Scientist: What is the target, and where does the binder sit?

Colleague: It is a DUF4248 domain-containing protein from Bacteroidales. The binder, a nanobody, is modelled against a site of helices, loops and a short strand, with both aromatic and charged side chains. All structures here are predicted, and every binding outcome is computed from them rather than measured.

Scientist: The target sequence is: MYTNVHSANNYQANLSNRSYGFKELAVLYFPNIAPASASIRLKQWIKDDVELLGSLEETNYHLSNRILTPKQRDLITTTFGSPF

The starting nanobody is: QVQLQESGGGLVQAGGSLRLSCAASGISIKHALLAWYRQTPGKQRERIAIIPPKGKTDYVDSVKGRFTISRDDAKNTMYLQMNSLIPEDTAVYYCNLRIEIGGIALEFWGRGTQVTVSS

A model of the two together, with the target as the first chain:
């Protein structure tokens, strides 16, 4: 009996080492709410993680930024896991 | 081989509580985004709670304040504590694991456990 490991939900996508829109990433984490609400929620997750926020700030990130560099995306997804 | 196995489902009276477990084998949950979904017949699966490797949990409004997702990385297990159950919570509950390994995003599902809440 299979547990769907082989054929169903084994999602394979190459992650792009590219800039991401902040809202683009937030919608992946919170797909069932409006994109603006998803952005607010992801910002709150970041704000509540002092270590992550500090690491992001070292890359010249600000919470008002609309675009994430690949490094900034990686910091977020390493902290909160893959939304992909 | 990766497997996710839910347990703890069953029949419970309205107002009651259940605790669901999702045990993972063949993969560590330590760096994974974990979630509980539920599905009633004829409807799409709904994600009701998520717990990142680090940081805050998040819930859909319909379960907020009643359900608590948690993880025990040492036991490689995720939990859902379900309190104040109502008949509308009747569904098959699925655990979900998403992880990035070597630049590849992977998603795994459990087989589901039935929860039935009688009035």
């Amino acid at each position: 009996m299979y547990t769907n490991v082989h054929s169903a939900n084994n999602y394979q996508a190459n992650l792009s080492n590219r800039s991401y829109g902040f809202k683009e990433l937030a919608v992946l984490y919170f797909p069932n709410i409006a994109p603006a609400s998803a952005s607010i929620r992801l910002k709150q997750w970041i704000k509540d993680d002092v270590e992550l926020l500090g690491s992001l700030e070292e890359t010249n990130y600000h919470l008002s930024n609309r675009i994430l560099t690949p490094k900034q995306r990686d910091l977020i997804t390493t902290t909160f896991g893959s939304p992909f | 081989q990766v497997q996710l196995q839910e347990s703890g489902g069953g029949l419970v009276q309205a107002g009651g509580s259940l605790r669901l477990s999702c045990a993972a084998s063949g993969i560590s949950i330590k760096h994974a985004l974990l979630a509980w979904y539920r599905q009633t017949p004829g409807k799409q699966r709904e994600r009701i709670a998520i717990i990142p490797p680090k940081g805050k949990t998040d819930y859909v409004d319909s379960v907020k304040g009643r359900f608590t997702i948690s993880r025990d990385d040492a036991k490689n297990t995720m939990y859902l504590q379900m309190n104040s159950l109502i008949p509308e919570d009747t569904a098959v509950y699925y655990c979900n694991l998403r992880i990035e390994i070597g630049g590849i995003a992977l998603e795994f599902w459990g087989r589901g456990t039935q929860v039935t809440v009688s009035s």

Numbering runs sequentially along each chain, not by an antibody scheme, and each round mutates the best design so far. Would you expect p.Leu33Asn + p.Ile50Leu to destabilise the complex?

Colleague: Yes, it is predicted to be greatly destabilised, so neither mutation stays. Originally, Leu33 in CDR1 rests on target Tyr29 and Gly81, and Ile50 in CDR2 on target Phe30 and Trp45. The mutant has no reliable placement. Polar asparagine may suit that surface poorly, but either change could be responsible.

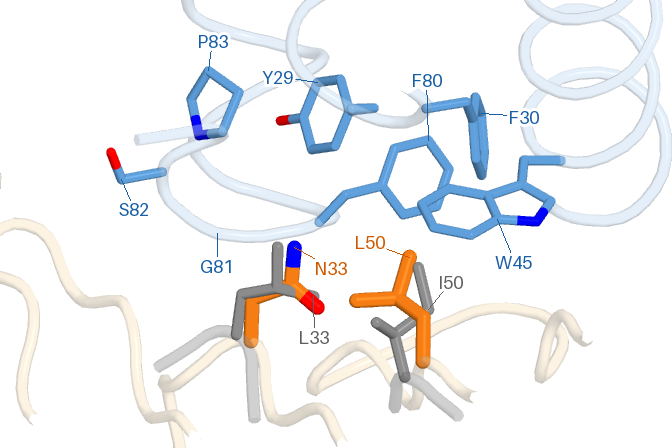
The p.Leu33Asn + p.Ile50Leu sites, with old side chains gray, new ones orange, and target residues including Tyr29, Phe30 and Trp45 blue. The close-ups each come from a single predicted structure, whose polar contacts are dashed; the text goes by what most predictions agree on, which may be fewer bonds.

Scientist: Verdict on p.Lys56Asn?

Colleague: Beneficial in the prediction, and carried forward. This CDR2 position trades a salt bridge with target Asp48 for packing against target Trp45 and Phe80, while binder Ile50 leaves target Phe30. A shorter, uncharged residue may fit better beside those rings.

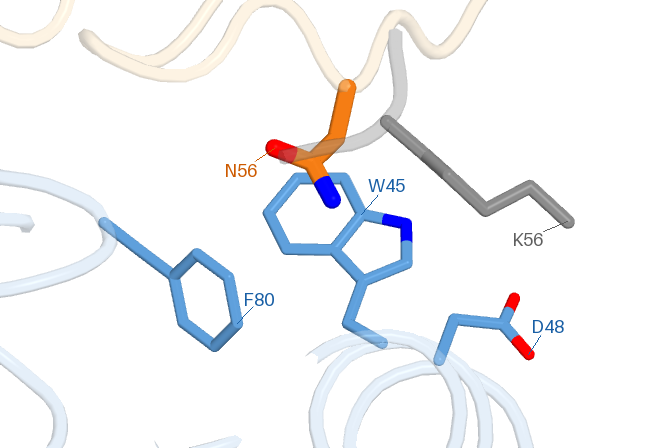
The p.Lys56Asn site with target Trp45, Asp48 and Phe80.

Scientist: Could p.Asp58His + p.Gly103Ala boost binding?

Colleague: No, predicted binding falls, and both are dropped. In CDR2, histidine still touches target Phe30 but replaces the salt bridge to target Arg41 with a hydrogen bond. In CDR3, positions 103 and 105 lose backbone hydrogen bonds to target Leu15 and Ala13. Lost charge pairing or lost glycine flexibility could explain it.

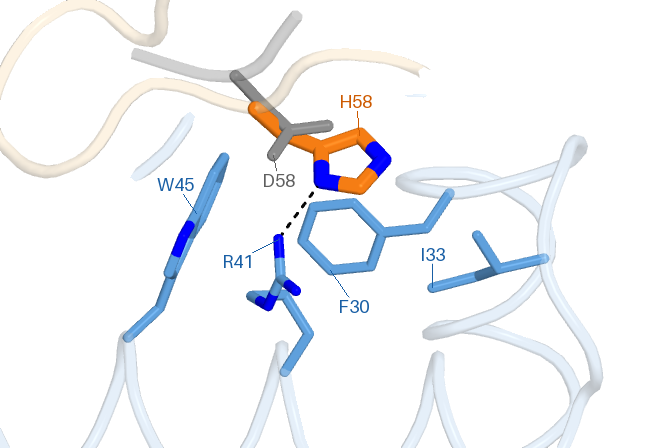
The p.Asp58His site with target Phe30 and Arg41.

Scientist: Would you expect p.Arg98Ser to destabilise the complex?

Colleague: Yes, the modelled complex is less stable, so arginine stays. From CDR3 it hydrogen-bonds to the backbone of target Pro83, whereas serine only grazes target Ser82. Serine seems too short for the gap.

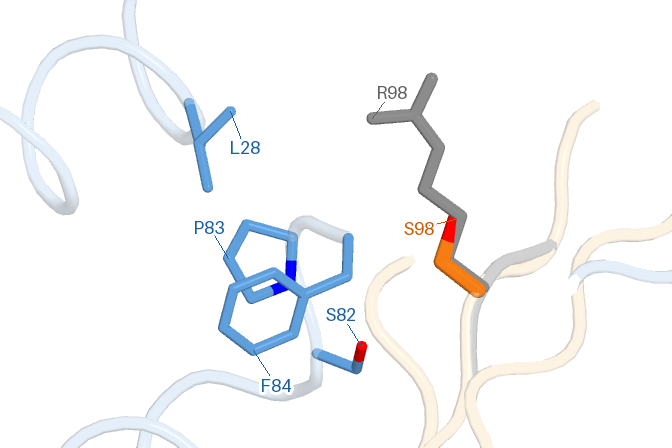
The p.Arg98Ser site with target Ser82, Pro83 and Phe84.

Scientist: Verdict on p.Asp58Trp + p.Glu107Arg?

Colleague: Strongly detrimental by prediction, and discarded. Tryptophan lies against target Phe30 and Arg41 but cannot form the salt bridge. In CDR3, position 107 moves its backbone pairing from target Tyr11 to Gln12 and bonds to the backbone of target Phe84. Both mutations remove a negative charge, and their effects cannot be separated.

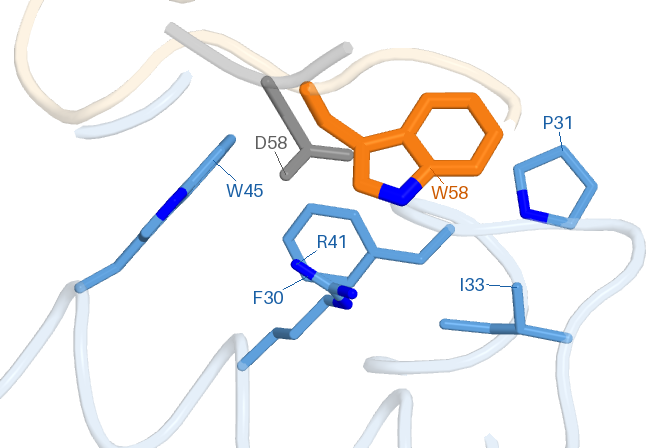
The p.Asp58Trp site with target Phe30, Arg41 and Trp45.

Scientist: Could p.Leu106Val strengthen binding?

Colleague: No, predicted binding stays about level, so leucine remains. This CDR3 residue switches from target Gln12 to Tyr11. Its neighbours lose contacts around the target strand, while binder Leu33 gains target Pro83, perhaps compensating.

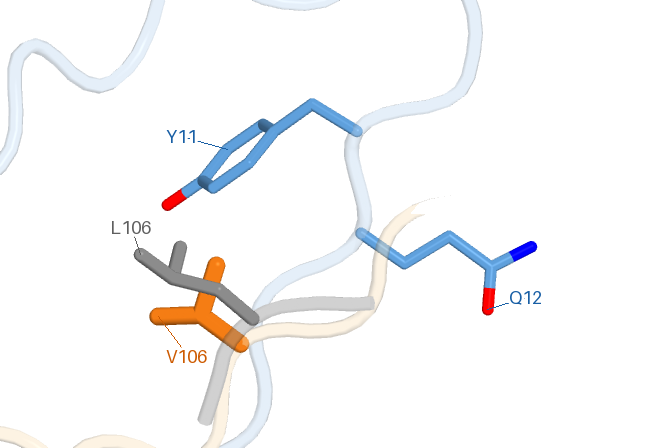
The p.Leu106Val site with target Tyr11 and Gln12.

Scientist: Would p.Leu33Phe + p.Pro52Leu destabilise the complex?

Colleague: Yes, severely in the prediction, so neither is kept. Phenylalanine retains target Tyr29, Gly81 and Ser82 and adds Pro83; leucine in CDR2 meets target Trp45 and Phe80 as proline does. Binder Asn56 loses target Phe80, but the contacts hardly explain so large a fall. Crowding or lost loop rigidity might.

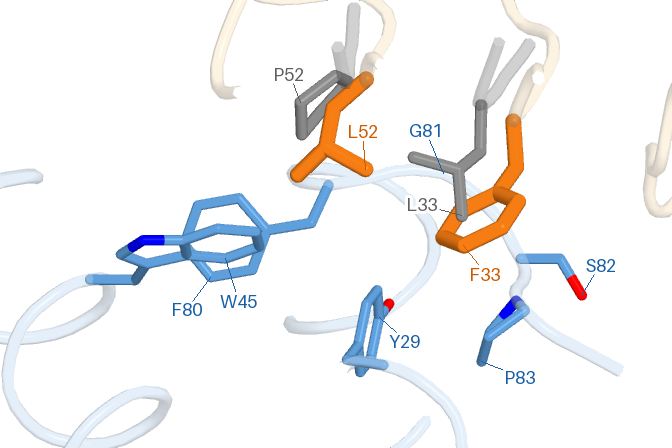
The p.Leu33Phe + p.Pro52Leu sites with target Tyr29, Trp45 and Phe80.

Scientist: Verdict on p.Lys54Arg + p.Leu106Phe?

Colleague: Predicted to be beneficial, and both are carried forward. Arginine in CDR2 preserves the salt bridges to target Asp49 and Glu51 and the contact with target Thr79. Phenylalanine still leans on target Gln12. Nearby, binder Asn56 exchanges target Phe80 for a hydrogen bond to target Asp48. The larger side chains may fit the same partners better, but neither earns the credit alone.

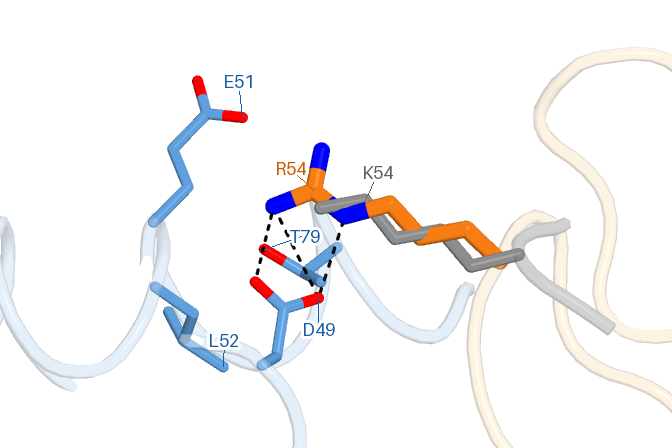
The p.Lys54Arg site with target Asp49, Glu51 and Thr79.

Scientist: Could p.Arg98Lys boost binding?

Colleague: No, computed binding is about the same, and arginine stays. Lysine keeps the packing and hydrogen bond with target Pro83 and also touches target Phe84. Given the serine result, a long, positive side chain seems useful here.

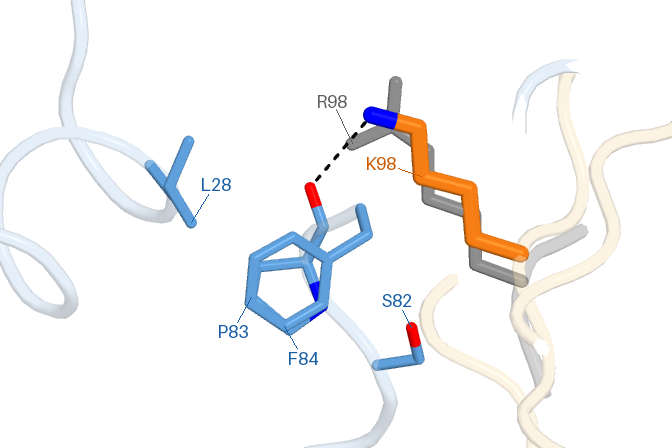
The p.Arg98Lys site with target Pro83 and Phe84.

Scientist: Would you expect p.Phe106Ser to destabilise the complex?

Colleague: Yes, predicted stability drops, so phenylalanine stays. Serine hydrogen-bonds to target Gln12 instead of resting against it. That bond apparently cannot replace a nonpolar surface, perhaps because water competes for it.

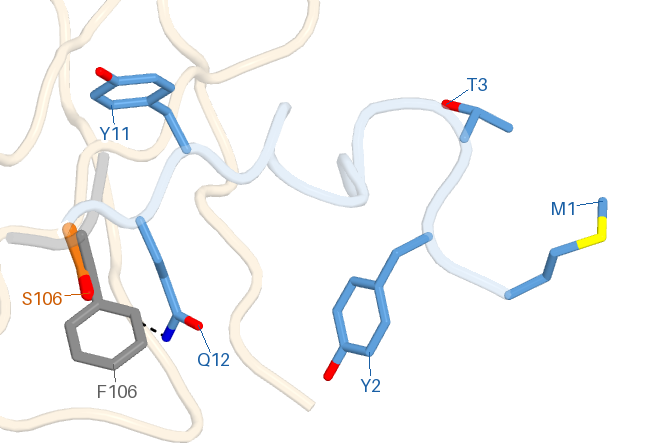
The p.Phe106Ser site with target Tyr11 and Gln12.

Scientist: Verdict on p.Leu33Ile + p.Glu107Met?

Colleague: Highly detrimental as modelled, and not adopted. Beforehand, binder Leu33 nestles against target Tyr29 and Gly81 through Pro83, while binder Glu107 pairs backbones with target Tyr11. Afterwards, no dependable arrangement emerges. Isoleucine's branching near the backbone could matter, as could the missing charge.

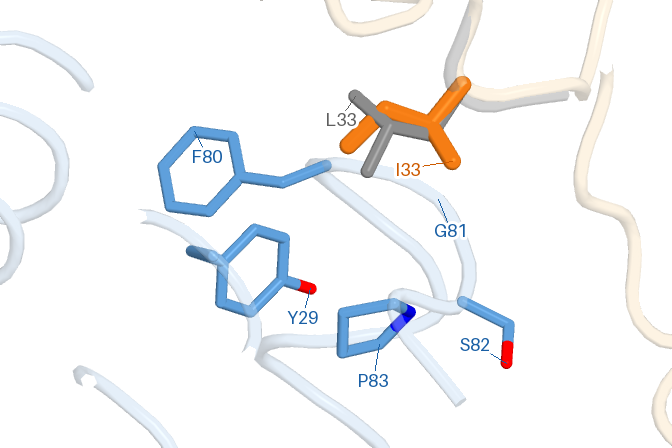
The p.Leu33Ile site with target Tyr29 and Phe80 through Pro83.

Scientist: Could p.Ile101Phe improve affinity?

Colleague: No, expected affinity barely moves, so isoleucine stays. Neither residue at this CDR3 position touches the target consistently, which probably explains the indifference.

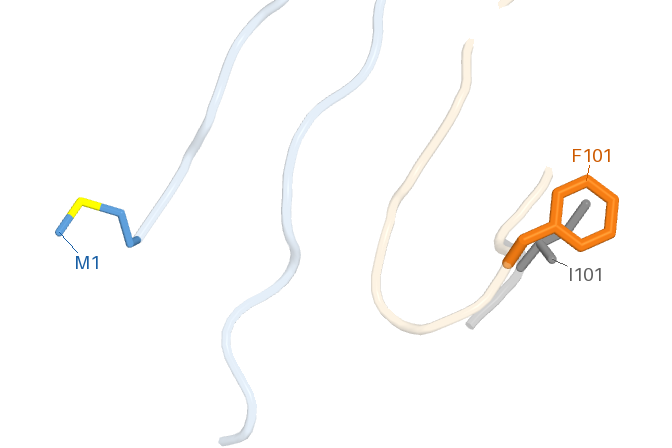
The p.Ile101Phe site with target Met1.

Scientist: Would p.Asn56Pro destabilise the complex?

Colleague: No, the complex is predicted to be stabilised, making this the best design so far. Proline stays against target Trp45 but gives up the hydrogen bond to target Asp48, and the binder shifts. Its framework Arg47 now touches target Pro31, its Ile104 meets target Tyr11, and its Ala105 pairs backbones with target Gln12. Meanwhile, its Ile50 leaves target Trp45 and its Arg98 loses the bond to target Pro83. Proline may stiffen CDR2 in a shape that favors this seating.

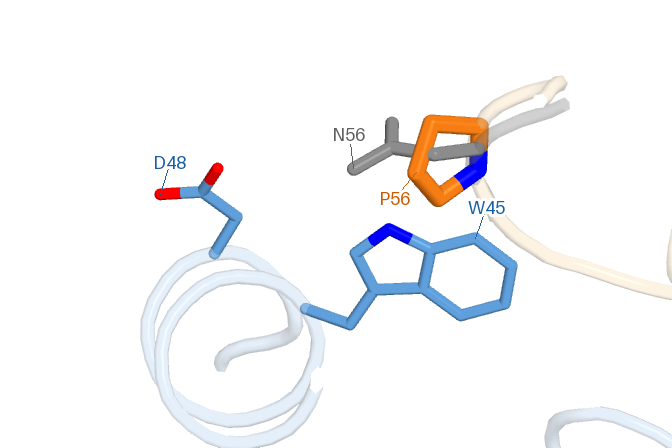
The p.Asn56Pro site with target Trp45 and Asp48.

Scientist: Verdict on p.Leu33Tyr?

Colleague: Very detrimental in the prediction, so leucine stays. Its fit against target Tyr29 and Gly81 through Pro83 gives way to a binder that cannot be placed with confidence. The larger ring may not fit there.

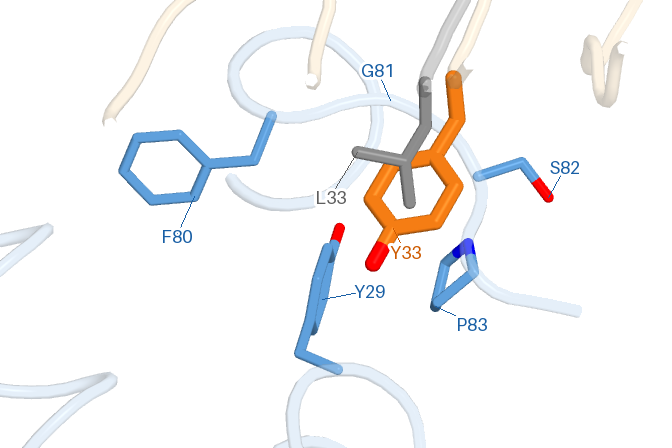
The p.Leu33Tyr site with target Tyr29, Gly81 and Pro83.

Scientist: Could p.Leu33Val boost binding?

Colleague: No, predicted binding falls sharply, and leucine again stays. The binder's placement becomes uncertain, so no new contacts can be read. Since smaller and larger residues both fail alone, the patch at target Tyr29 seems to need leucine's particular shape.

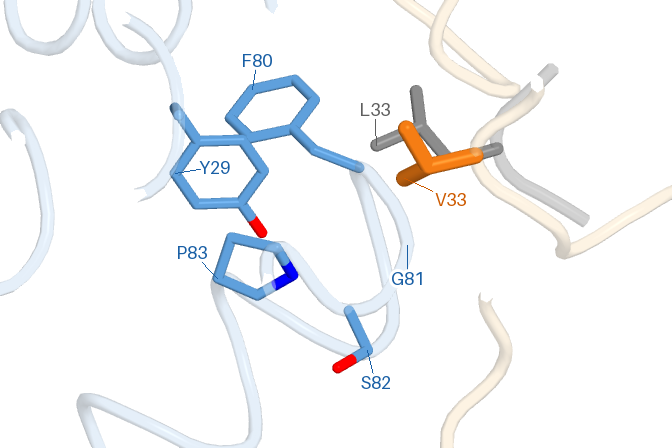
The p.Leu33Val site with target Tyr29, Gly81 and Ser82.

Scientist: Would you expect p.Arg98Gly + p.Phe108Trp to destabilise the complex?

Colleague: Yes, computed stability declines, and both are dropped. Position 98 trades packing against target Pro83 for a backbone bond to target Ser82. Position 108, in CDR3, moves from target Ala8 to Asn10, and binder Ala105 switches its pairing from target Gln12 to Ala13. A cost for shortening residue 98 would match the serine result, though tryptophan may contribute.

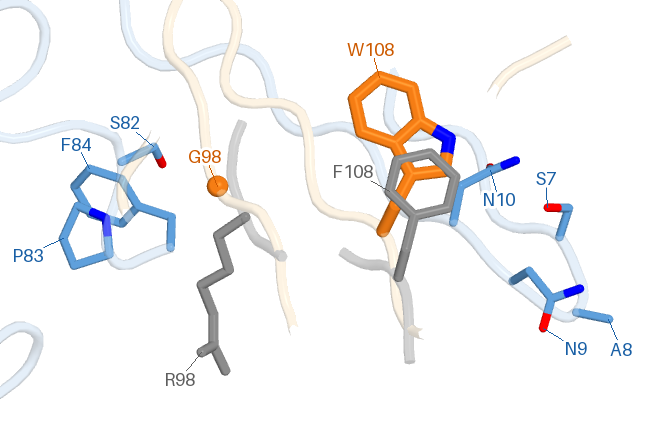
The p.Arg98Gly + p.Phe108Trp sites with target Ala8, Asn10, Ser82 and Pro83.

Scientist: Verdict on p.Phe106Trp?

Colleague: Roughly neutral by prediction, so it is not kept. Phenylalanine by now lies against target Val5, Ala8 and Tyr11. Tryptophan finds no consistent partner, and binder Glu107 loses its bonds to target Asn10. The contacts do not explain why this costs so little.

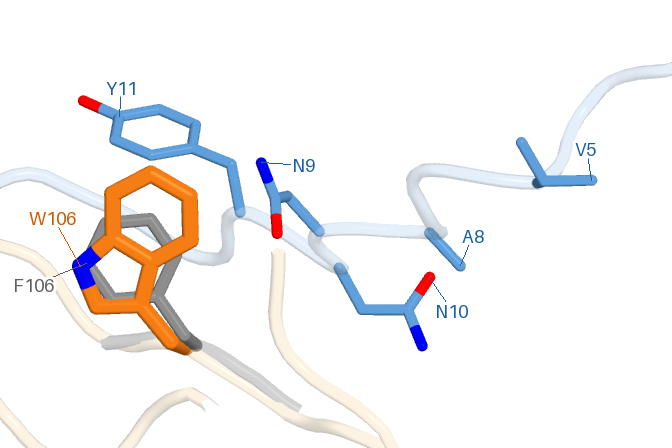
The p.Phe106Trp site with target Val5, Ala8 and Tyr11.

Scientist: Could p.Phe108Tyr strengthen binding?

Colleague: No, modelled binding stays about level, and phenylalanine remains. It rests on target Ala8, whereas tyrosine only brushes target Ser7 through Asn9. The added hydroxyl appears to gain nothing.

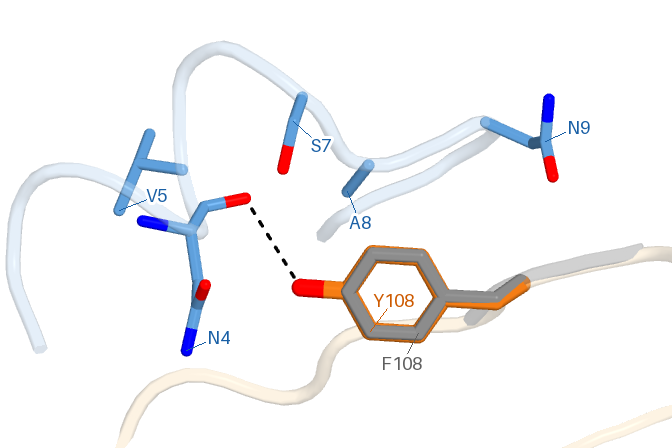
The p.Phe108Tyr site with target Ser7, Ala8 and Asn9.

Scientist: Which design is best overall?

Colleague: The one carrying p.Lys54Arg + p.Lys56Pro + p.Leu106Phe relative to the start. It is predicted to bind far better, with a confidently modelled interface. Its sequence is: QVQLQESGGGLVQAGGSLRLSCAASGISIKHALLAWYRQTPGKQRERIAIIPPRGPTDYVDSVKGRFTISRDDAKNTMYLQMNSLIPEDTAVYYCNLRIEIGGIAFEFWGRGTQVTVSS

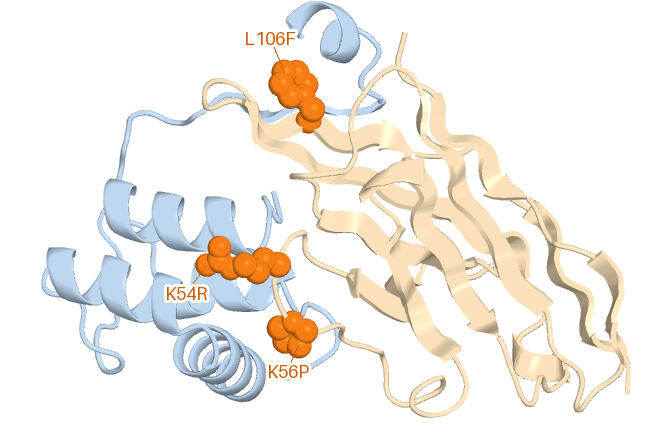
The whole final complex, with the target pale blue, the binder pale orange and side chains that differ from the start as orange spheres.

Scientist: So what does this target want from a binder?

Colleague: The predictions favor leucine at binder position 33, against target Tyr29 and Gly81 through Pro83. In CDR2, they favor compact residues over target Trp45 and Phe80: prolines at 52, 53 and 56, though only 56 is tested alone. Complementary charges flank these, with binder Arg54 facing target Asp49 and Glu51, and binder Asp58 facing target Arg41.

In CDR3, they favor arginine or lysine at 98 to reach target Pro83, and a hydrophobic residue at 106. The best design also pairs the backbones of its Ala105 and Glu107 with the target strand, and its Glu100 forms a salt bridge with target Arg73. Binder positions 101 and 108 tolerate the single mutations tried.

The predictions argue against replacing binder Leu33, shortening residue 98 or making residue 106 small and polar. Removing the charge at binder position 58 or 107 also looks risky, although that evidence comes only from paired mutations.